Scientist: The target is a Dps family protein from an unclassified Olsenella.

Target sequence: MATTKNIDALNQLLADLTVDYHKLQNAHWYITGKDFFQVHATLEELYDGVLPHIDEVAELILQEGGRPVASLKETLALSKVEERPSEPLSSEEAFSIVKADFELLQSDAATVKSLADESGRTVVSAAMDDILAELSKNLWMLRQQAQEI

Starting minibinder sequence: QKLKGNEEILRKGNLELIVLKLSESQFAIEVRDPKDEEKAKEIFEKLKEKVEKLIKEIVKDEDYEVLYKENIVTVTRASEEEVLEIAEKLLQ

Structure prediction before any mutation:
């Protein structure tokens, strides 16, 4: 079975993915402005990308002999992702928030990978490679969105 | 001291503490007033310095981490016994 540190890091990632998934839905529902159609669709694509990782991480915790946090109360108690109110937001606000949250998820996944590598948990480490690759691509695109040519 | 499952409620007067076991080393303490849910954050702010002091005194692992969200504090790298002791002392 994995160490307590490995399970705790996986649960941190799980909680943050779960809150961020719903936060992306919040942004998708409340986005306003000139570029509404593009941003509305992009936010949906983003949370659709997050969703499979939630199940994958929860099941990795179970495979490692841990207990995944699985209630909203527990998830919110653990998550470092800051929720949004049910209010409109601009495209600039949305992409700034998404970028910051994806940077947090990247840090979470990197921590899990580092601990997995130190403890010989190769299946966990490999799963983090997939999550990190997706986050790397999304963060690259978010940086391009923020720049003018 | 030990939780009966993953949750225990400790109460004295208008102060209710809900202890949640998130893992073997991660626990949350939620502060509530059972008669006035809106006062929970106000009560927590009054207790926050005591919470910080007790965590520092009681949690042995020097690498512990603390997260504060509204009326909830979550402690990582703490034992069940340590967090229950913190909760009991908060009720004093």
């Amino acid at each position: 079975m994995a160490t307590t540190k490995n399970i705790d890091a996986l649960n941190q990632l799980l909680a943050d993915l779960t809150v961020d998934y719903h936060k992306l839905q919040n942004a998708h529902w409340y986005i306003t402005g000139k570029d509404f159609f593009q941003v509305h669709a992009t936010l949906e694509e983003l949370y659709d990308g997050v969703l499979p990782h939630i199940d994958e991480v929860a099941e990795l915790i179970l495979q490692e002999g841990g207990r995944p946090v699985a209630s909203l109360k527990e998830t919110l108690a653990l998550s470092k992702v800051e929720e949004r109110p049910s209010e409109p937001l601009s495209s600039e606000e949305a992409f700034s928030i998404v970028k910051a949250d994806f940077e947090l998820l990247q840090s979470d996944a990197a921590t899990v990978k580092s601990l997995a590598d130190e403890s010989g948990r190769t299946v966990v480490s490999a799963a983090m490679d997939d999550i990190l690759a997706e986050l790397s691509k999304n963060l690259w695109m978010l940086r391009q969105q923020a720049q003018e040519i | 001291q030990k939780l009966k499952g993953n949750e225990e409620i400790l109460r004295k007067g208008n102060l209710e503490l809900i202890v949640l076991k998130l893992s073997e080393s991660q626990f949350a303490i939620e502060v509530r007033d059972p008669k006035d849910e809106e006062k929970a954050k106000e009560i927590f702010e009054k207790l926050k310095e005591k919470v910080e002091k007790l965590i520092k005194e009681i949690v042995k692992d020097e690498d512990y981490e603390v997260l504060y969200k509204e009326n909830i504090v979550t402690v990582t790298r703490a034992s069940e016994e340590e967090v229950l002791e913190i909760a009991e002392k908060l009720l004093q």

Colleague: Every structure and binding effect here is computed rather than measured.

Scientist: Would Leu20Ala with Lys69Val make the binder hold the target any differently?

Colleague: Yes, far more weakly, by prediction. Binder Leu20 rests against target Lys73, and binder Lys69 hydrogen-bonds to the target backbone at Leu76 and Ser79. Alanine has less reach and valine's side chain cannot hydrogen-bond, so either could matter. No reliable binding arrangement emerges, and the starting design stays.

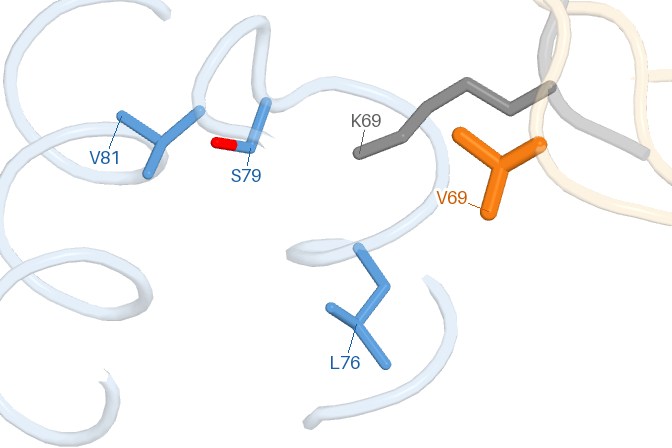
Lys69Val near target Leu76, Ser79 and Val81, with the old side chain gray, the new one orange and target residues blue. These views use one predicted model apiece and draw its polar contacts as dashes; the text counts only contacts that most of the models share.

Scientist: Is Ser23Arg with Lys69Met worth synthesizing for tighter binding?

Colleague: No, it is predicted to bind far worse. Ser23, in a binder loop, hydrogen-bonds to target Asp8. Arginine may be too bulky there, while methionine lacks lysine's hydrogen-bonding amino group. The variant cannot be placed with confidence.

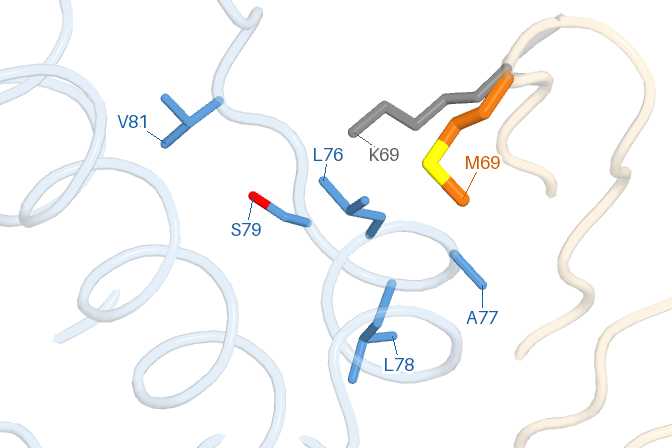
Lys69Met, laid onto the earlier pose, near target Leu76, Ser79 and Val81.

Scientist: Frankly, is Glu7Phe with Lys69Ala good or bad news?

Colleague: Neutral news for predicted binding, so neither is kept. The binder sits differently, though. Its Glu7 only grazes target Lys73, whereas Phe7 meets target Asp129, Leu132 and Ala133, and its Ala69 meets target Arg143 and Gln147. This says little about whether the original site can spare the lysine.

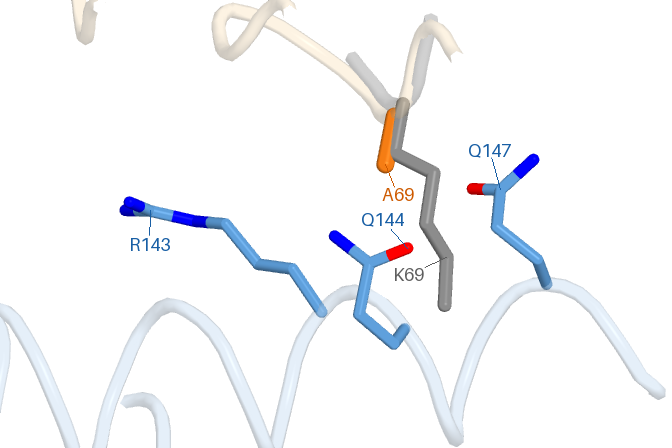
Lys69Ala, with the old binder laid onto the new pose, near target Arg143, Gln144 and Gln147.

Scientist: Estimate whether Leu67Tyr with Thr74Ile improves, impairs or maintains binding.

Colleague: It improves predicted binding, and both carry forward. On the binder's strands, Tyr67 lies against target Lys80 as leucine does, and Ile74 trades a backbone hydrogen bond for packing at target Ala77. Binder Leu22 also reaches that alanine, and binder Ser23 gains a hydrogen bond to target Asn11. An aromatic ring may suit lysine's long hydrocarbon stem, but the credit cannot be divided.

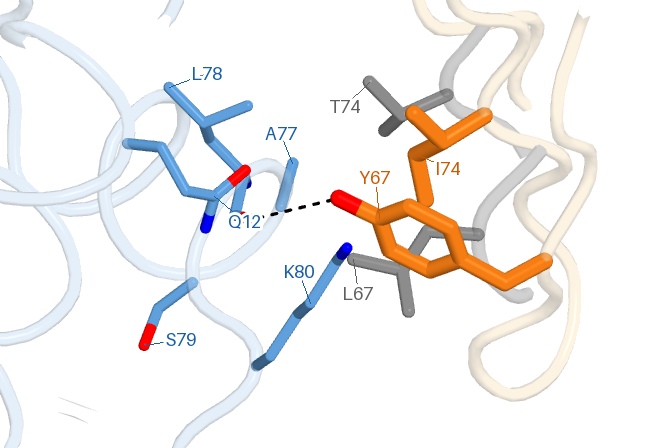
Leu67Tyr and Thr74Ile near target Gln12, Ala77, Leu78 and Lys80.

Scientist: Would Leu20Phe with Val73Ile count as affinity maturation?

Colleague: Yes, predicted affinity rises, making this the best design so far. Binder Phe20 covers target Glu74 as well as Lys73, while binder strand position 73 has no steady contact before or after. The broader ring plausibly helps, though an indirect effect of the isoleucine remains possible.

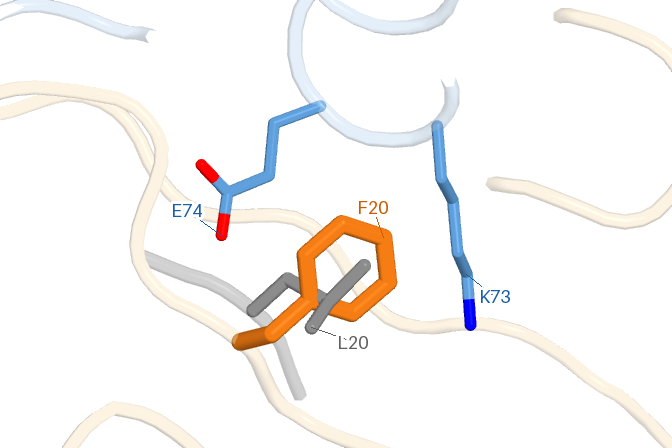
Leu20Phe beside target Lys73 and Glu74.

Scientist: Would Leu47Phe with Glu52Asp bind any differently from the best design so far?

Colleague: No, essentially no differently in the prediction, and neither is retained. Both lie in the binder's first helix, where neither old nor new side chains steadily touch the target.

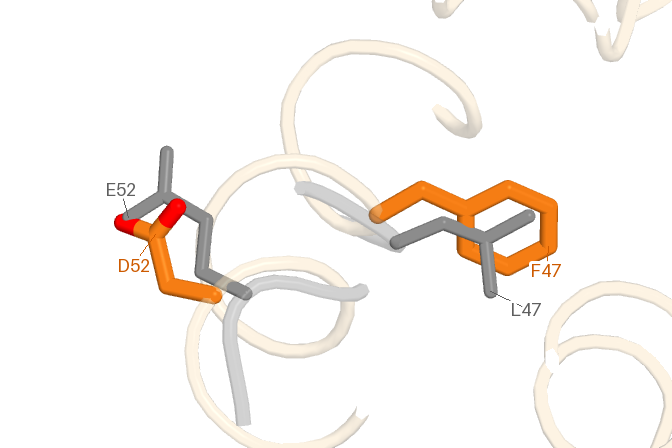
Leu47Phe and Glu52Asp, with no target residue close enough to draw.

Scientist: Is Pro34Glu with Ile74Thr worth making for tighter binding?

Colleague: No, it is expected to bind worse, so both are dropped. Binder loop position 34 makes no steady contact either way. Binder Thr74 regains its hydrogen bond to target Ala77, but binder Leu22 loses that alanine, and binder Ser23 loses its bond to target Asn11 and its packing against Asp8. Those losses may outweigh the gains.

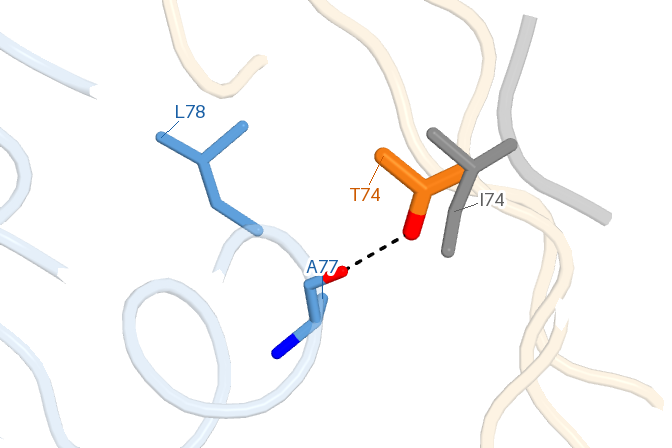
Ile74Thr beside target Ala77 and Leu78.

Scientist: Plainly, what's the news on Glu24Tyr with Gln26Lys?

Colleague: Bad news: predicted binding suffers greatly. Binder Glu24 touches target Thr4 and Ile7 and bonds through its backbone to Asp8, while binder Gln26 nestles against target Asp8 and Leu78. A bulky ring or added positive charge might disrupt this loop and the adjoining strand, but there is no dependable pose to inspect.

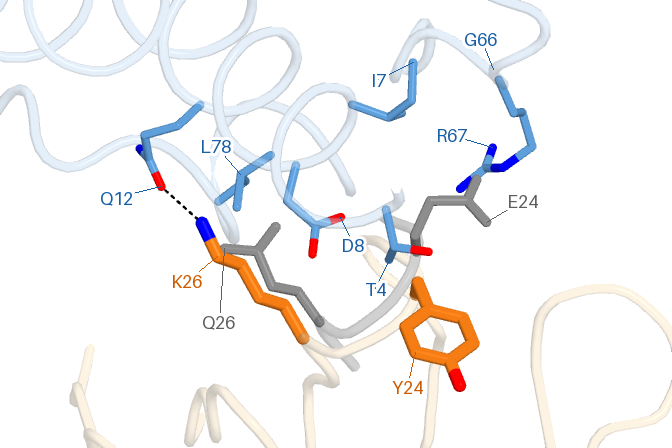
Glu24Tyr and Gln26Lys near target Thr4, Ile7, Asp8 and Leu78.

Scientist: Does Glu30Gln with Tyr67Asp improve, impair or maintain binding?

Colleague: It is predicted to impair it severely. Glutamine cannot keep binder Glu30's salt bridge to target Lys73, and aspartate removes the ring lying against target Lys80. Offering that lysine an opposite charge apparently does not rescue the pair, which finds no convincing placement.

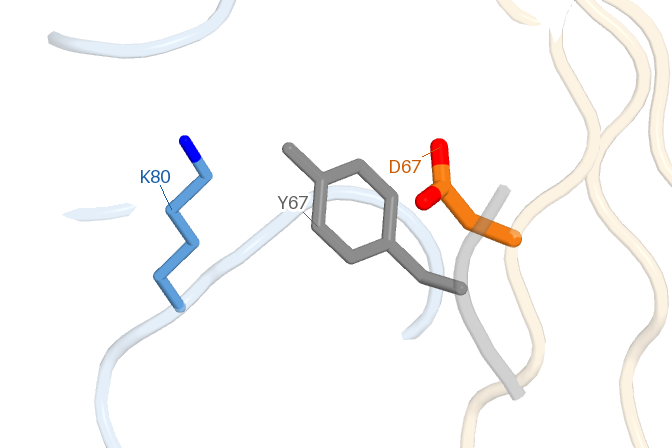
Tyr67Asp beside target Lys80.

Scientist: Would Glu24His with Glu65Asp mature affinity?

Colleague: No, computed affinity erodes sharply. Binder Glu65 only brushes target Lys80, so suspicion falls on replacing binder Glu24, which engages target Thr4, Ile7 and Asp8. That remains an inference, since the changes come together and the resulting pose is uncertain.

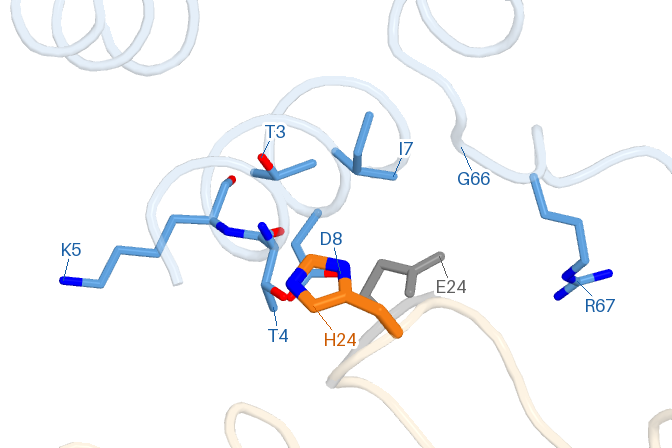
Glu24His, laid onto the earlier pose, near target Thr4, Ile7 and Asp8.

Scientist: Would Ser23Gly with Ile74Thr alter how strongly it binds?

Colleague: Yes, it is predicted to bind far more strongly, and both carry forward. Glycine gives up serine's hydrogen bonds to target Asp8 and Asn11, and binder Ser25 loses one to Asp8. In exchange, binder Leu22's backbone bonds to target Asn11, while binder Gln26 and Thr74 bond to the target backbone at Asp8 and Ala77, respectively. Glycine's flexibility may let the loop settle better. Ile74Thr fares worse alongside Pro34Glu, which points toward glycine without isolating it.

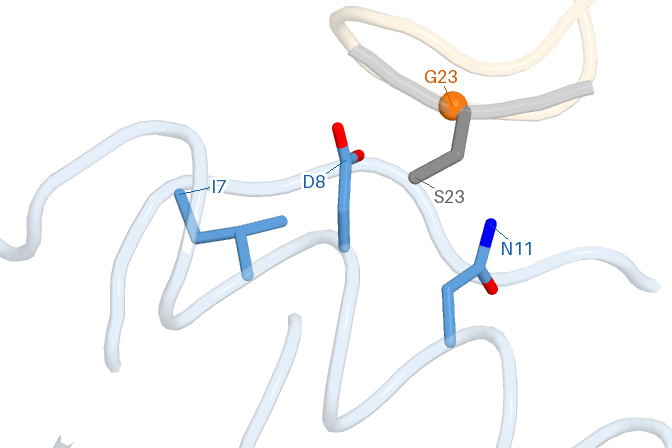
Ser23Gly near target Ile7, Asp8 and Asn11.

Scientist: If I want tighter binding, should I synthesize Asn6Tyr with Gln26Gly?

Colleague: No, modelled binding is far worse. Binder loop position 6 goes from skimming target Arg67 to resting on Glu74. But glycine abandons binder Gln26's hydrogen bonds to target Asp8 and Asn11, and its packing on Leu78. Losing that side chain seems the likelier cause.

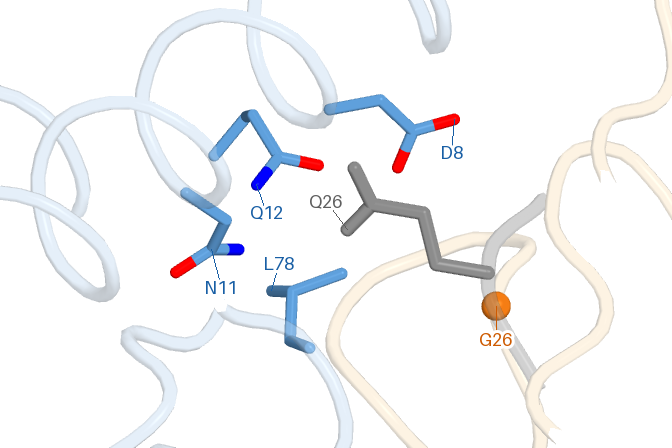
Gln26Gly near target Asp8, Asn11, Gln12 and Leu78.

Scientist: Honestly, is Glu24Arg with Lys69Thr good or bad news?

Colleague: Bad news: predicted binding drops steeply. Arginine reverses the binder's charge beside target Thr4 and Asp8, and threonine is probably too short for lysine's bonds to the target backbone at Leu76, Ser79 and Val81. Either could explain why no trustworthy pose appears.

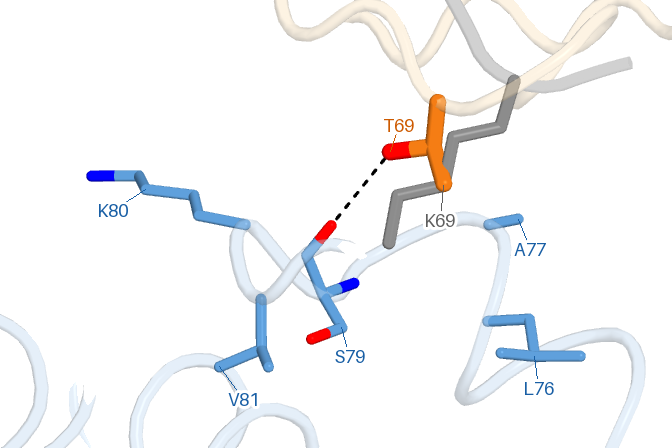
Lys69Thr near target Leu76, Ser79 and Val81.

Scientist: What's your estimate for Gly23Arg with Thr74Tyr?

Colleague: It is expected to impair binding greatly. Binder Gly23 lightly touches target Asp8 and Asn11, and binder Thr74 fits against target Ala77. Both replacements are much larger, so crowding is plausible, although the complex is too uncertain to show it.

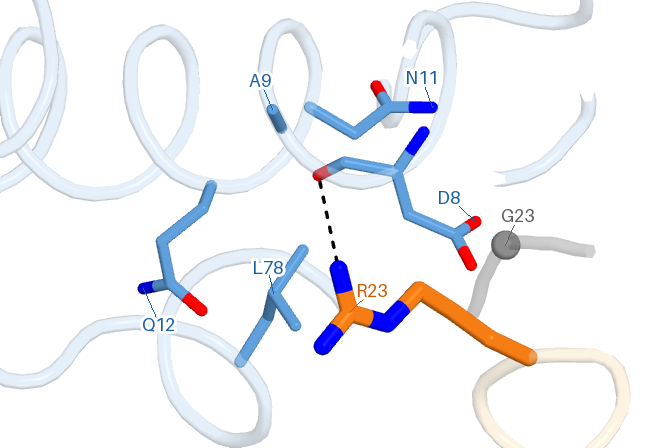
Gly23Arg near target Asp8, Asn11 and Gln12.

Scientist: Would Phe20Tyr with Tyr67Pro be affinity-maturing?

Colleague: No, predicted affinity erodes badly. Binder Tyr20 still covers target Lys73 and Glu74 but loses Ala77. Binder Pro67 forfeits tyrosine's hydrogen bonds to target Gln12 and the Leu78 backbone, plus its packing on Leu78 and Lys80. Lacking a backbone amide hydrogen, proline may also distort the strand.

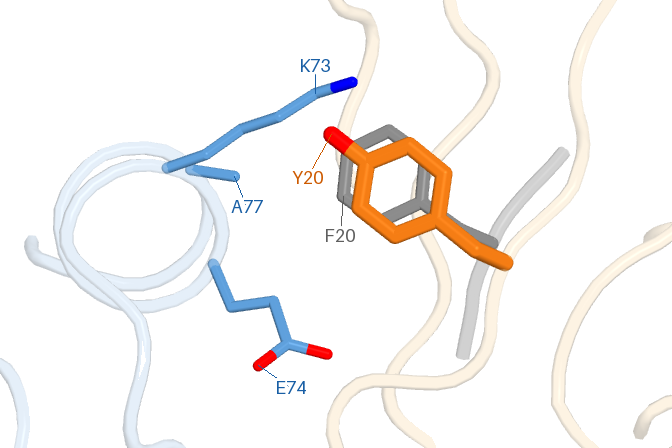
Phe20Tyr near target Lys73, Glu74 and Ala77.

Scientist: Which design is best overall?

Colleague: The one carrying Leu20Phe, Ser23Gly, Leu67Tyr and Val73Ile, with Thr74 restored. It is predicted to bind far better than the start.

Final sequence: QKLKGNEEILRKGNLELIVFKLGESQFAIEVRDPKDEEKAKEIFEKLKEKVEKLIKEIVKDEDYEVYYKENIITVTRASEEEVLEIAEKLLQ

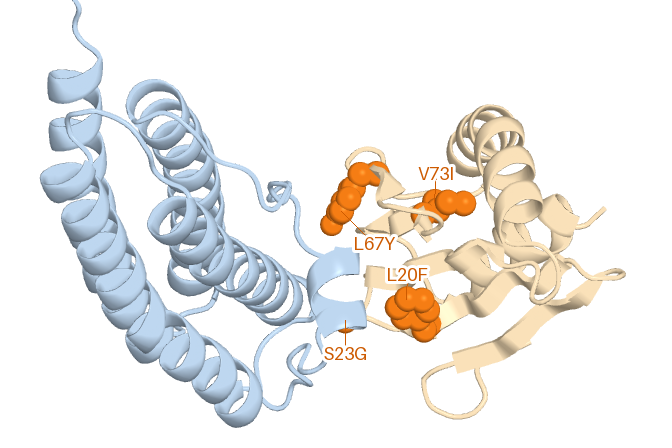
The final complex, with the target pale blue, the binder pale orange and side chains that differ from the start as orange spheres.

Scientist: What does this target want from a binder?

Colleague: The predictions favor hydrophobic cover from binder Phe20 and Leu22 across target Lys73, Glu74, Ala77 and Leu78. They favor glycine at binder position 23, with the neighboring backbone bonding to target Arg67, Asn11 and Asp8, and binder Gln26 supplying an amide nearby.

Along the binder's strands, they favor a hydrogen-bonding aromatic at 67, a long donor like Lys69 reaching the target backbone, and a compact residue at 74. Binder Glu30 and Glu65 supply negative charges for target Lys73 and Lys80.

Because the changes come in pairs, the warnings are tentative. In the binder, the predictions disfavor arginine at 23, tyrosine at 74, aspartate or proline at 67, shrinking position 20, and replacing Glu24, Gln26, Glu30 or Lys69.